# Swapping side chains on a nanobody against HesB

The target is HesB, an iron-sulfur cluster assembly protein from Actinomycetes. The site combines the end of a helix, the loop that follows it, and several neighboring strands and loops.

Target sequence: MLTLTESATTAVKAIIDGTPDVAGGGLRIGQGSDDNPGFAVSVVARPEPGDSTVESDGAKVFLEPAASAVLDDKTLDAQMTDGSVTFALVPQVA

Starting nanobody: DVQLVESGGGSVQAGGSLRLSCAASGRTSSIRVAAWFRQAPGKEREFVVAIILNLGLTSYADSVKGRFTISVDNAKDTVYLQMNSLKPEDTAVYYCAAVRSMRYYEEDIDYWGLGTQVTVSS

In silico complex, binder last:
């Protein structure tokens, strides 16, 4: 199951807090398109049918089934600098 | 300072498409979020879509999800709104908006365009 660092949890909360009309929402991660094979990331008010939900201290991440499978051994990390956010995926290790 | 100029508005029949543009000029490097809002006659201005520029992270209002697509041309400092499958309820003045923070509620907007009229007839 995807996990979140404390920094990623904080970053997701900040993004959701600044987004209109998504009360109770979260960050949705899905697979990209044929032309963009990475991950597609958006803010949504609710998960799509079939999505998995990862919750960390009130922060919600919704995972498309194919994305959930690929991210099962990953940790979402984030860096917040001067009001900007960047995300990184790192392996889950002890 | 930042100036925003919209274009691409007009009239179209229901089911049609339009593409709006918003060209930014001035001190655009401080802009973190680009957004579109709209105001229909007799209604309050409402959020349509935003993109957090450095992340490419989008947020769409439920009413436009799947029909509207925001995109960015960083080389031209221009944001686009592709509007497909238009409905009469999409009739409104569409405003480009820009923000220097990660908050983009209407009251948090730093810069507004003058708006462009979109009219969708039955």
């Amino acid at each position: 199951m995807l996990t979140l660092t404390e920094s990623a949890t904080t970053a997701v909360k900040a993004i959701i807090d600044g987004t209109p009309d998504v009360a109770g929402g979260g960050l949705r991660i899905g697979q990209g398109s044929d032309d963009n094979p990475g991950f597609a990331v958006s803010v949504v008010a609710r998960p799509e049918p079939g999505d998995s939900t990862v919750e960390s201290d009130g922060a919600k991440v919704f995972l498309e089934p194919a994305a959930s499978a690929v991210l099962d051994d990953k940790t979402l990390d984030a860096q917040m600098t001067d009001g900007s956010v960047t995300f990184a995926l790192v392996p889950q290790v002890a | 300072d930042v100036q925003l100029v919209e274009s691409g508005g007009g009239s179209v029949q229901a089911g049609g498409s339009l593409r709006l543009s918003c060209a930014a000029s001035g001190r655009t490097s401080s802009i973190r979020v680009a957004a579109w809002f709209r105001q229909a006659p007799g209604k309050e201005r409402e959020f349509v879509v935003a993109i957090i520029l450095n992340l490419g992270l989008t947020s769409y209002a439920d009413s436009v999800k799947g029909r509207f697509t925001i995109s960015v041309d960083n080389a031209k400092d221009t944001v686009y709104l592709q509007m497909n499958s238009l409905k009469p309820e999409d009739t409104a003045v569409y405003y480009c908006a820009a923000v220097r923070s990660m908050r983009y509620y209407e009251e948090d907007i730093d810069y507004w365009g003058l708006g462009t009229q979109v009219t969708v007839s039955s």

Residues are numbered sequentially along each chain, without an antibody numbering scheme. Every structure and every effect on binding here comes from computation, not measurement.

At the start, the binder's CDR2 lies along the target's strands, while CDR3 meets the target from Asp17 to Pro20. Each trial is compared with the working design, meaning the best one so far.

## L55Q

True or false: L55Q weakens binding to HesB? True, and by a large predicted margin. The binder's Leu55, in CDR2, rests against the target's Val85 and Phe87. With glutamine there, no reliable complex emerges, probably because a polar amide suits this greasy patch poorly.

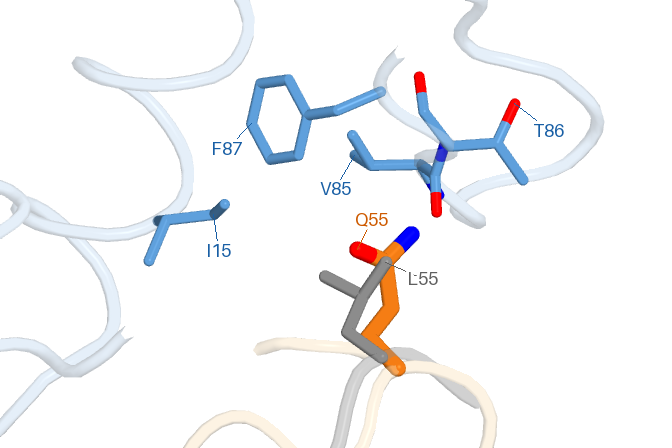
L55Q overlaid on the earlier pose near Ile15, Val85, Thr86 and Phe87, with the old side chain gray, the new one orange and target residues blue. Each close-up shows one of several predicted models, with close polar atoms joined by dashes; the text counts only contacts that most of the models share.

## A34M+M102L

Would A34M+M102L bind less well than the working design? No, it is predicted to bind better, and both swaps are kept. Position 34, in CDR1, makes no lasting target contact either way. In CDR3, Leu102 only grazes the target's Ile15, Gly18, Gly83 and Val85, just as methionine does. The contacts don't explain the gain, and neither swap can take the credit alone.

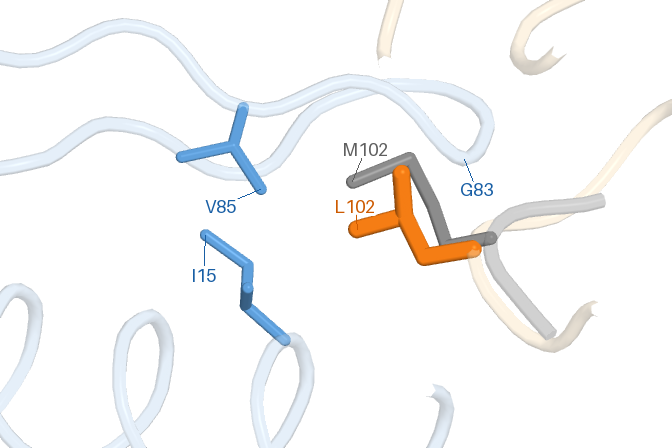
M102L beside the target's Ile15, Gly83 and Val85.

## R32Q

If R32Q were built, would it beat the working design? Probably not; its predicted binding is weaker. Arg32, in the binder's CDR1, hydrogen bonds to the target's Ser84 and Asp82 backbone, and leans against Gly83 and Ser84. Glutamine merely brushes those last two, so it seems too short to sustain the bonds.

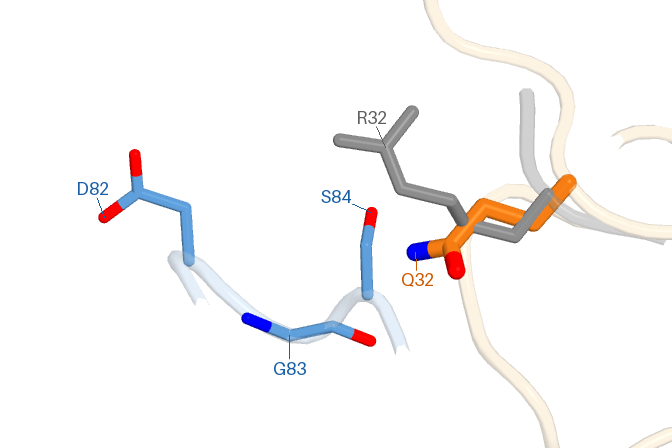
R32Q with the target's Asp82, Gly83 and Ser84.

## L102G

True or false: L102G makes a weaker binder? True, far weaker in the prediction, with no dependable binding position. The binder's Leu102 touches the target only lightly, but glycine removes the side chain altogether. That may leave a gap near the target's Ile15 and Val85, or loosen CDR3.

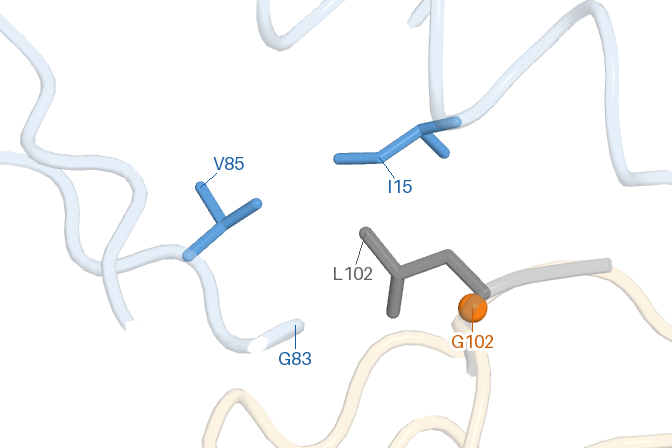
L102G overlaid on the earlier pose by the target's Ile15, Gly83 and Val85.

## Y104I

Would Y104I bind less well than the working design? Yes, much less well, by prediction. Tyr104, in the binder's CDR3, makes a backbone-to-backbone hydrogen bond with the target's Gly18, hydrogen bonds to Thr19, and lies against Thr19 and Pro20. The isoleucine variant finds no convincing fit, perhaps because it has neither tyrosine's flat ring nor its hydroxyl.

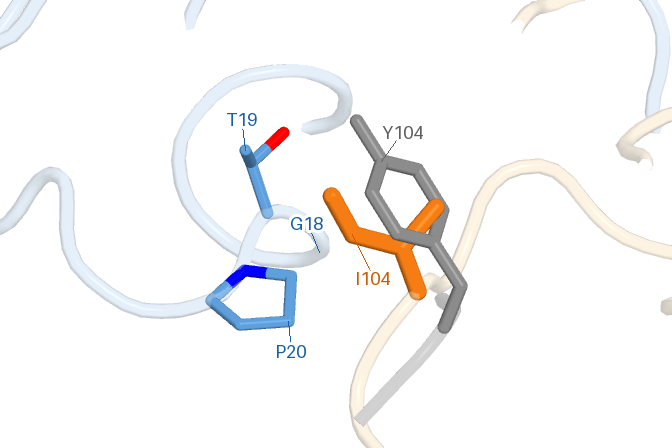
Y104I overlaid on the earlier pose by the target's Gly18, Thr19 and Pro20.

## G56A

Assuming G56A were built, would it outdo the working design? Most likely, yes: predicted binding improves, and the swap stays. This CDR2 position just skims the target's Val41 as either glycine or alanine, so the contacts offer no explanation. Alanine restricts the backbone more than glycine does, which might steady the loop.

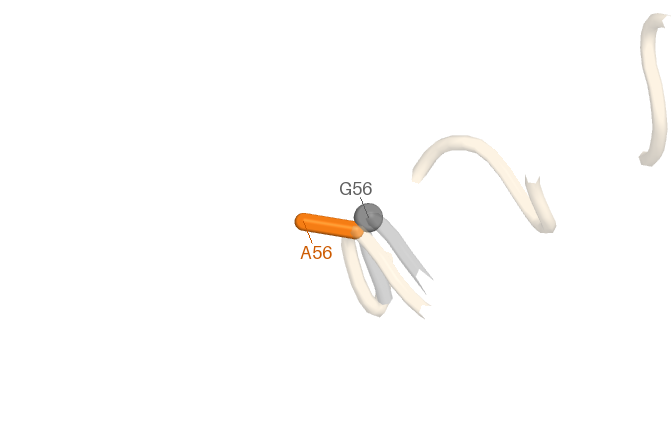
G56A, with no target residue close enough to be drawn.

## R103S

True or false: R103S loosens the binder's hold? True; the predicted loss is large, and the binding arrangement becomes uncertain. Arg103, in CDR3, hydrogen bonds to the backbone of the target's Asp17 and lies over Gly18 at the end of the helix. Serine probably cannot replace arginine's long reach and its broad, hydrogen-donating guanidinium tip.

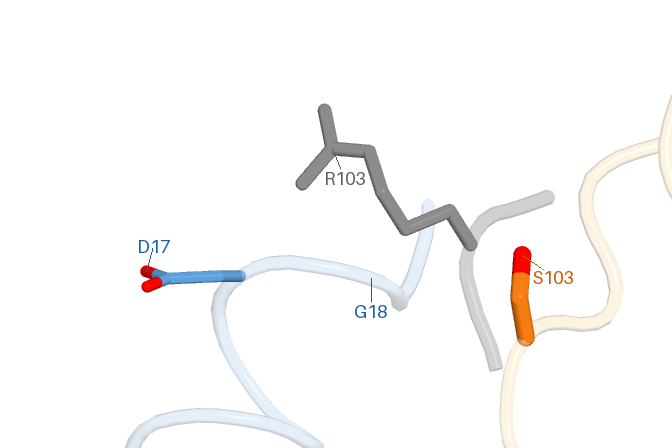
R103S near the target's Asp17 and Gly18.

## N54Y

Would N54Y bind less well than the working design? Yes, it is expected to be far weaker. The binder's Asn54, in CDR2, hydrogen bonds to the backbone of the target's Val85. With tyrosine, the complex can't be placed reliably. A compact amide suits the edge of a strand, and a much larger side chain may not fit.

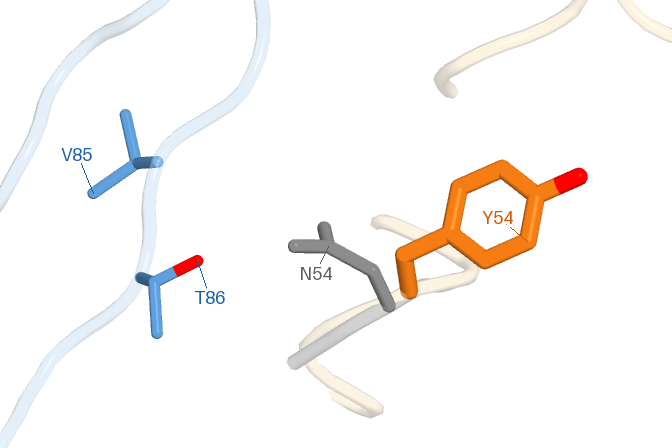
N54Y beside the target's Val85 and Thr86.

## Y104F

If Y104F were made, would it beat the working design? Probably not; it falls far short in the prediction, with no trustworthy fit. Phenylalanine keeps the ring that could cover the target's Pro20 and drops only the hydroxyl. That points to the hydroxyl as important, plausibly through the hydrogen bond to the target's Thr19.

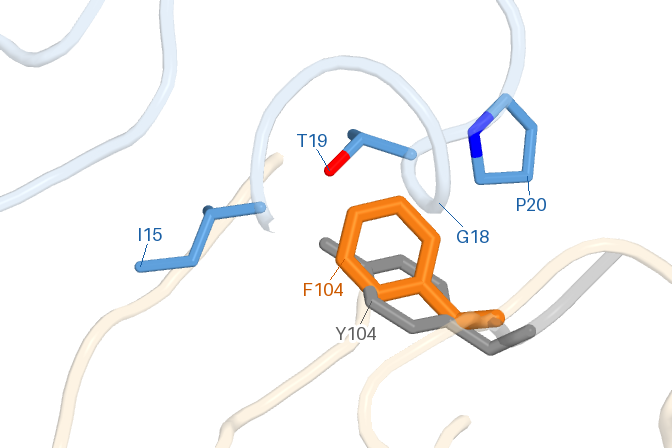
Y104F overlaid on the earlier pose by the target's Ile15, Gly18, Thr19 and Pro20.

## L102G, with Ala56 in place

True or false: L102G weakens the binder now that it carries Ala56? True, the predicted drop is again large, and the complex again uncertain. Whatever Ala56 contributes in CDR2, it does not make up for losing leucine's light touch on the target's Ile15, Gly18, Gly83 and Val85.

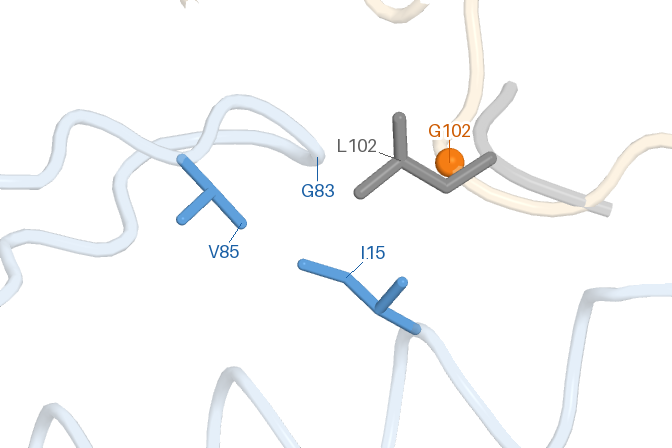
L102G near the target's Ile15, Gly83 and Val85.

## Y104L

Would Y104L bind less well than the working design? Yes, computed binding is much poorer, and no clear docking emerges. Leucine is hydrophobic enough to sit against the target's Pro20, but its side chain cannot hydrogen bond to Thr19. As with isoleucine and phenylalanine, nonpolar bulk alone seems insufficient.

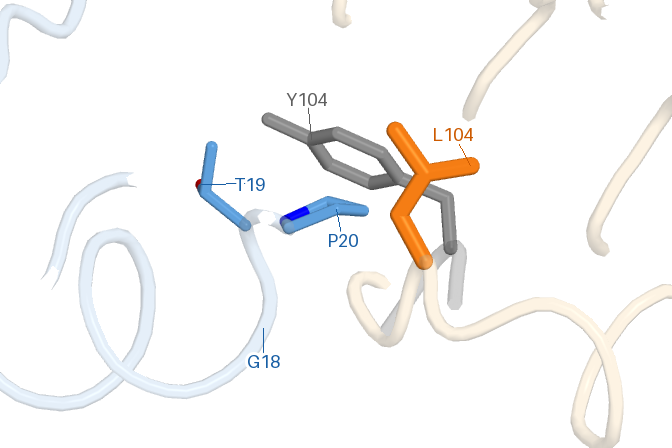
Y104L overlaid on the earlier pose by the target's Gly18, Thr19 and Pro20.

## R103K

Assuming R103K were built, would it beat the working design? Probably not; it is predicted to trail badly, with no settled position on the target. Lysine preserves the positive charge, so charge alone appears not to be enough. Arginine's flat guanidinium may be what lets it both bond to the target's Asp17 backbone and cover Gly18.

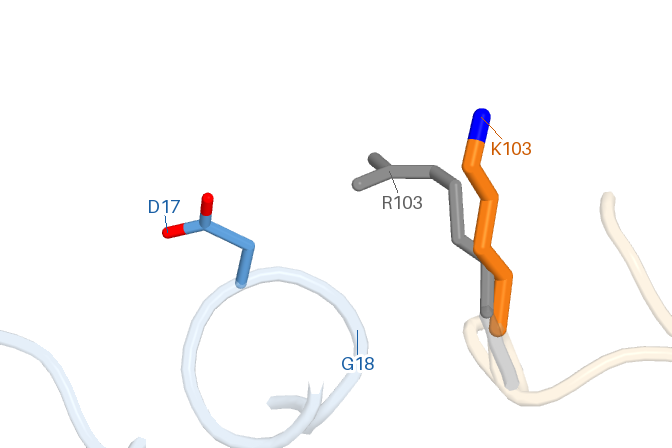
R103K by the target's Asp17 and Gly18.

## Y104N

True or false: Y104N makes a weaker binder? True, much weaker as modelled, and without a credible complex. Asparagine can form hydrogen bonds, but it is short and has no ring to lay over the target's Thr19 and Pro20. Together, the swaps here suggest that the position needs both tyrosine's ring and its polar tip.

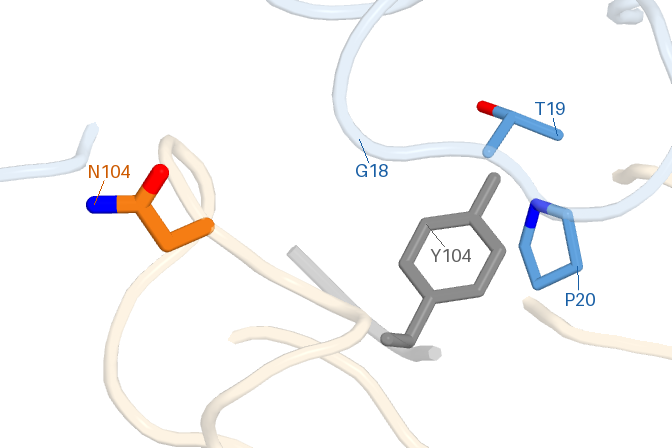
Y104N overlaid on the earlier pose by the target's Gly18, Thr19 and Pro20.

## L57V

Would L57V bind less well than the working design? No, the prediction is for stronger binding, and Val57 is carried forward. In CDR2, Leu57 nestles against the target's Ile15, Leu27, Val41, Ser42 and Val43. Valine keeps only Val41 and Ser42, while the binder's Tyr104 newly rests against the target's Gly18. The smaller, strand-favoring residue may let the binder seat itself better, even though it touches less of the target.

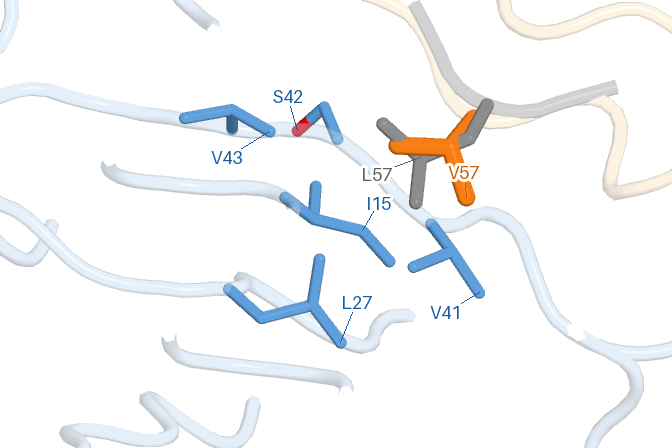
L57V among the target's Ile15, Leu27, Val41, Ser42 and Val43.

## N54R+L55F

If N54R+L55F were built, would it beat the working design? Probably not; predicted binding is far worse. The binder's Arg54 loses asparagine's hydrogen bond to the target's Val85 backbone and only brushes Ser84, Val85 and Thr86. Phe55 still meets the target's Phe87 but no longer sits against Val85. The larger side chains may fit this strand poorly, though the blame can't be divided between them.

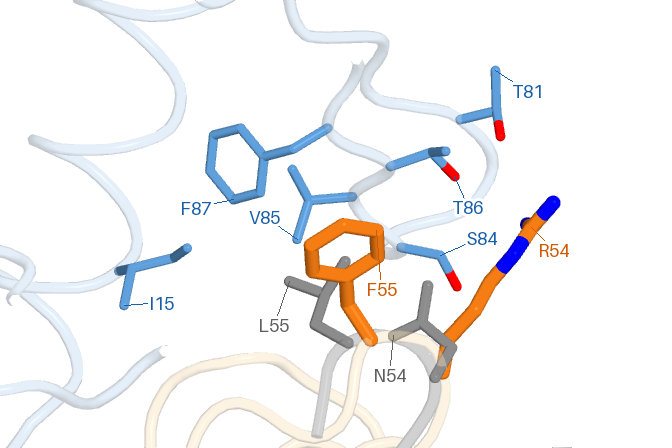
N54R+L55F near the target's Ile15, Thr81, Ser84, Val85, Thr86 and Phe87.

## T58P

True or false: T58P weakens binding? True, and the computed loss is large. Thr58, in CDR2, pairs its backbone with those of the target's Val41 and Val43. Proline keeps the Val43 bond and touches Ser42, but the Val41 bond disappears, as does the contact between the binder's Tyr104 and the target's Gly18. Proline has no backbone NH to donate, which likely explains the broken pairing.

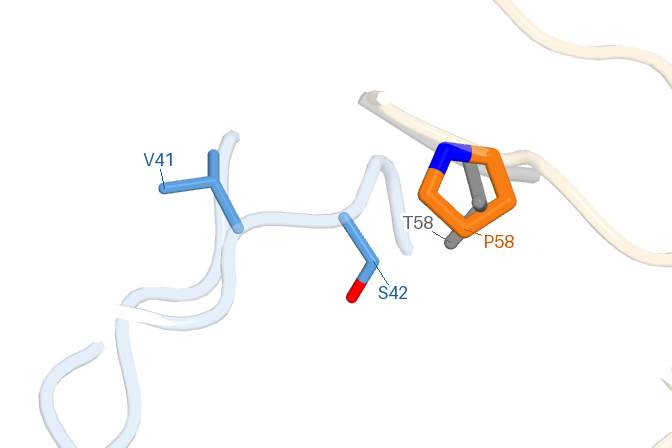
T58P beside the target's Val41 and Ser42.

## S59L

Would S59L bind less well than the working design? Yes, far less well in the prediction, which leaves its placement in doubt. The binder's Ser59, in CDR2, sits just within reach of the target's Thr19, Val22 and Val43. Those neighbors might seem to invite a hydrophobic residue, but there may be too little room for leucine.

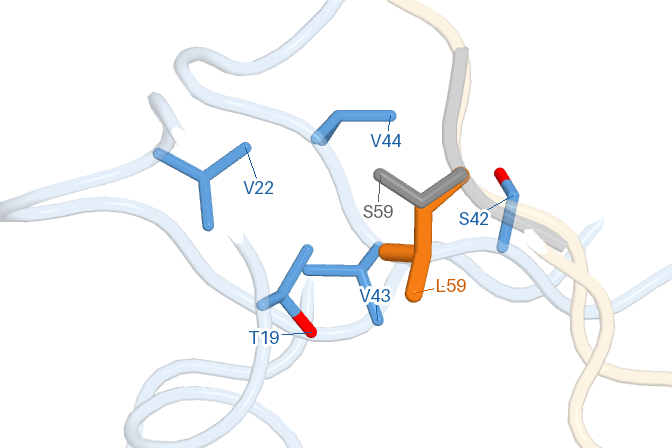
S59L overlaid on the earlier pose by the target's Thr19, Val22, Ser42, Val43 and Val44.

## I52R

Assuming I52R were made, would it beat the working design? Probably not; it is expected to bind much more weakly. Ile52, in the binder's CDR2, makes a hydrophobic contact with the target's Ile15. Arginine yields no reliable complex, plausibly because it forces a long, charged side chain into a nonpolar spot.

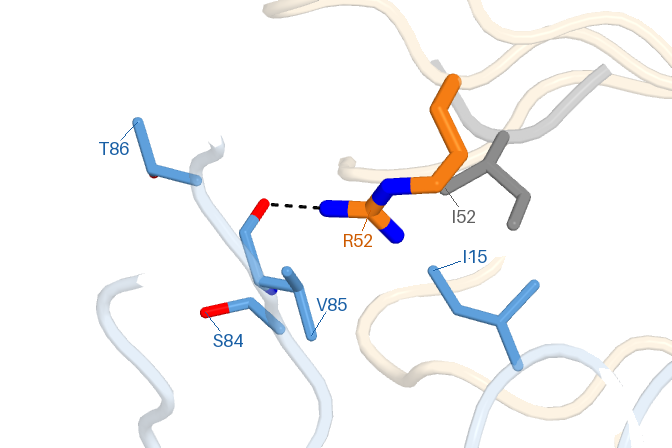
I52R near the target's Ile15, Ser84, Val85 and Thr86.

## L102Q

True or false: L102Q makes a weaker binder? True, by a wide predicted margin, with no stable arrangement found. Glutamine is similar in size to leucine and methionine, but polar. Alongside the glycine results, this suggests that the space near the target's Ile15 and Val85 needs nonpolar bulk, however light the contact looks.

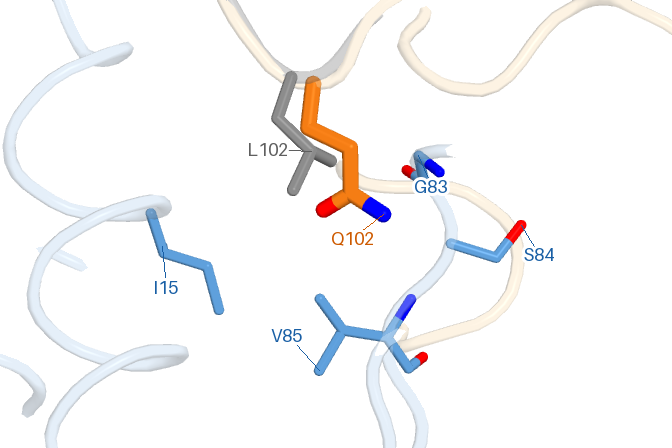
L102Q overlaid on the earlier pose by the target's Ile15, Gly83, Ser84 and Val85.

## What HesB wants from a binder

The best design overall carries A34M+G56A+L57V+M102L. It is predicted to bind far better than the starting nanobody, and its interface is modelled with confidence.

Final sequence: DVQLVESGGGSVQAGGSLRLSCAASGRTSSIRVMAWFRQAPGKEREFVVAIILNLAVTSYADSVKGRFTISVDNAKDTVYLQMNSLKPEDTAVYYCAAVRSLRYYEEDIDYWGLGTQVTVSS

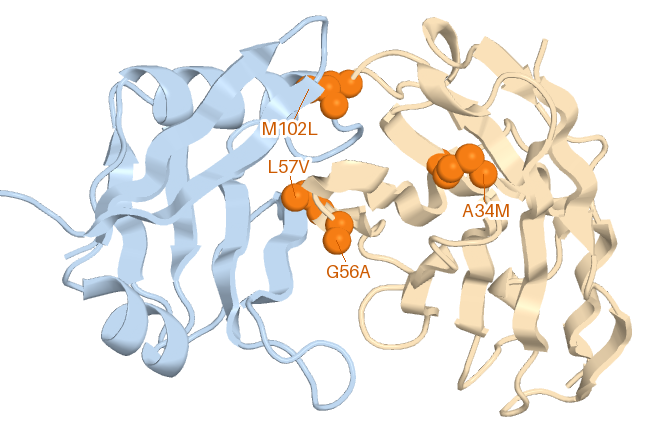
The final complex, with the target pale blue, the binder pale orange and the side chains that differ from the start as orange spheres.

At the target's helix end and loop, the predictions favor Arg103 and Tyr104 in the binder, where even the close relatives lysine and phenylalanine fare badly. The binder's Tyr105 and Phe47 also meet the target's Pro20, though neither is varied here.

Along the target's Val41 to Val43, the predictions favor a backbone free to pair at binder position 58, flanked by modest side chains: Ala56, Val57 and Ser59. Near the target's Ile15, Val85 and Phe87, they favor the binder's nonpolar Ile52, Leu55 and Leu102, with a compact Asn54 bonding to the Val85 backbone. The binder's Arg32 reaches the target's Ser84, and its Asp62 and Lys65 form salt bridges with the target's Arg46 and Glu48, whose value is untested.

The predictions argue against polar or charged side chains at binder positions 52, 55 and 102, glycine at 102, proline at 58, and extra bulk at 54 or 59.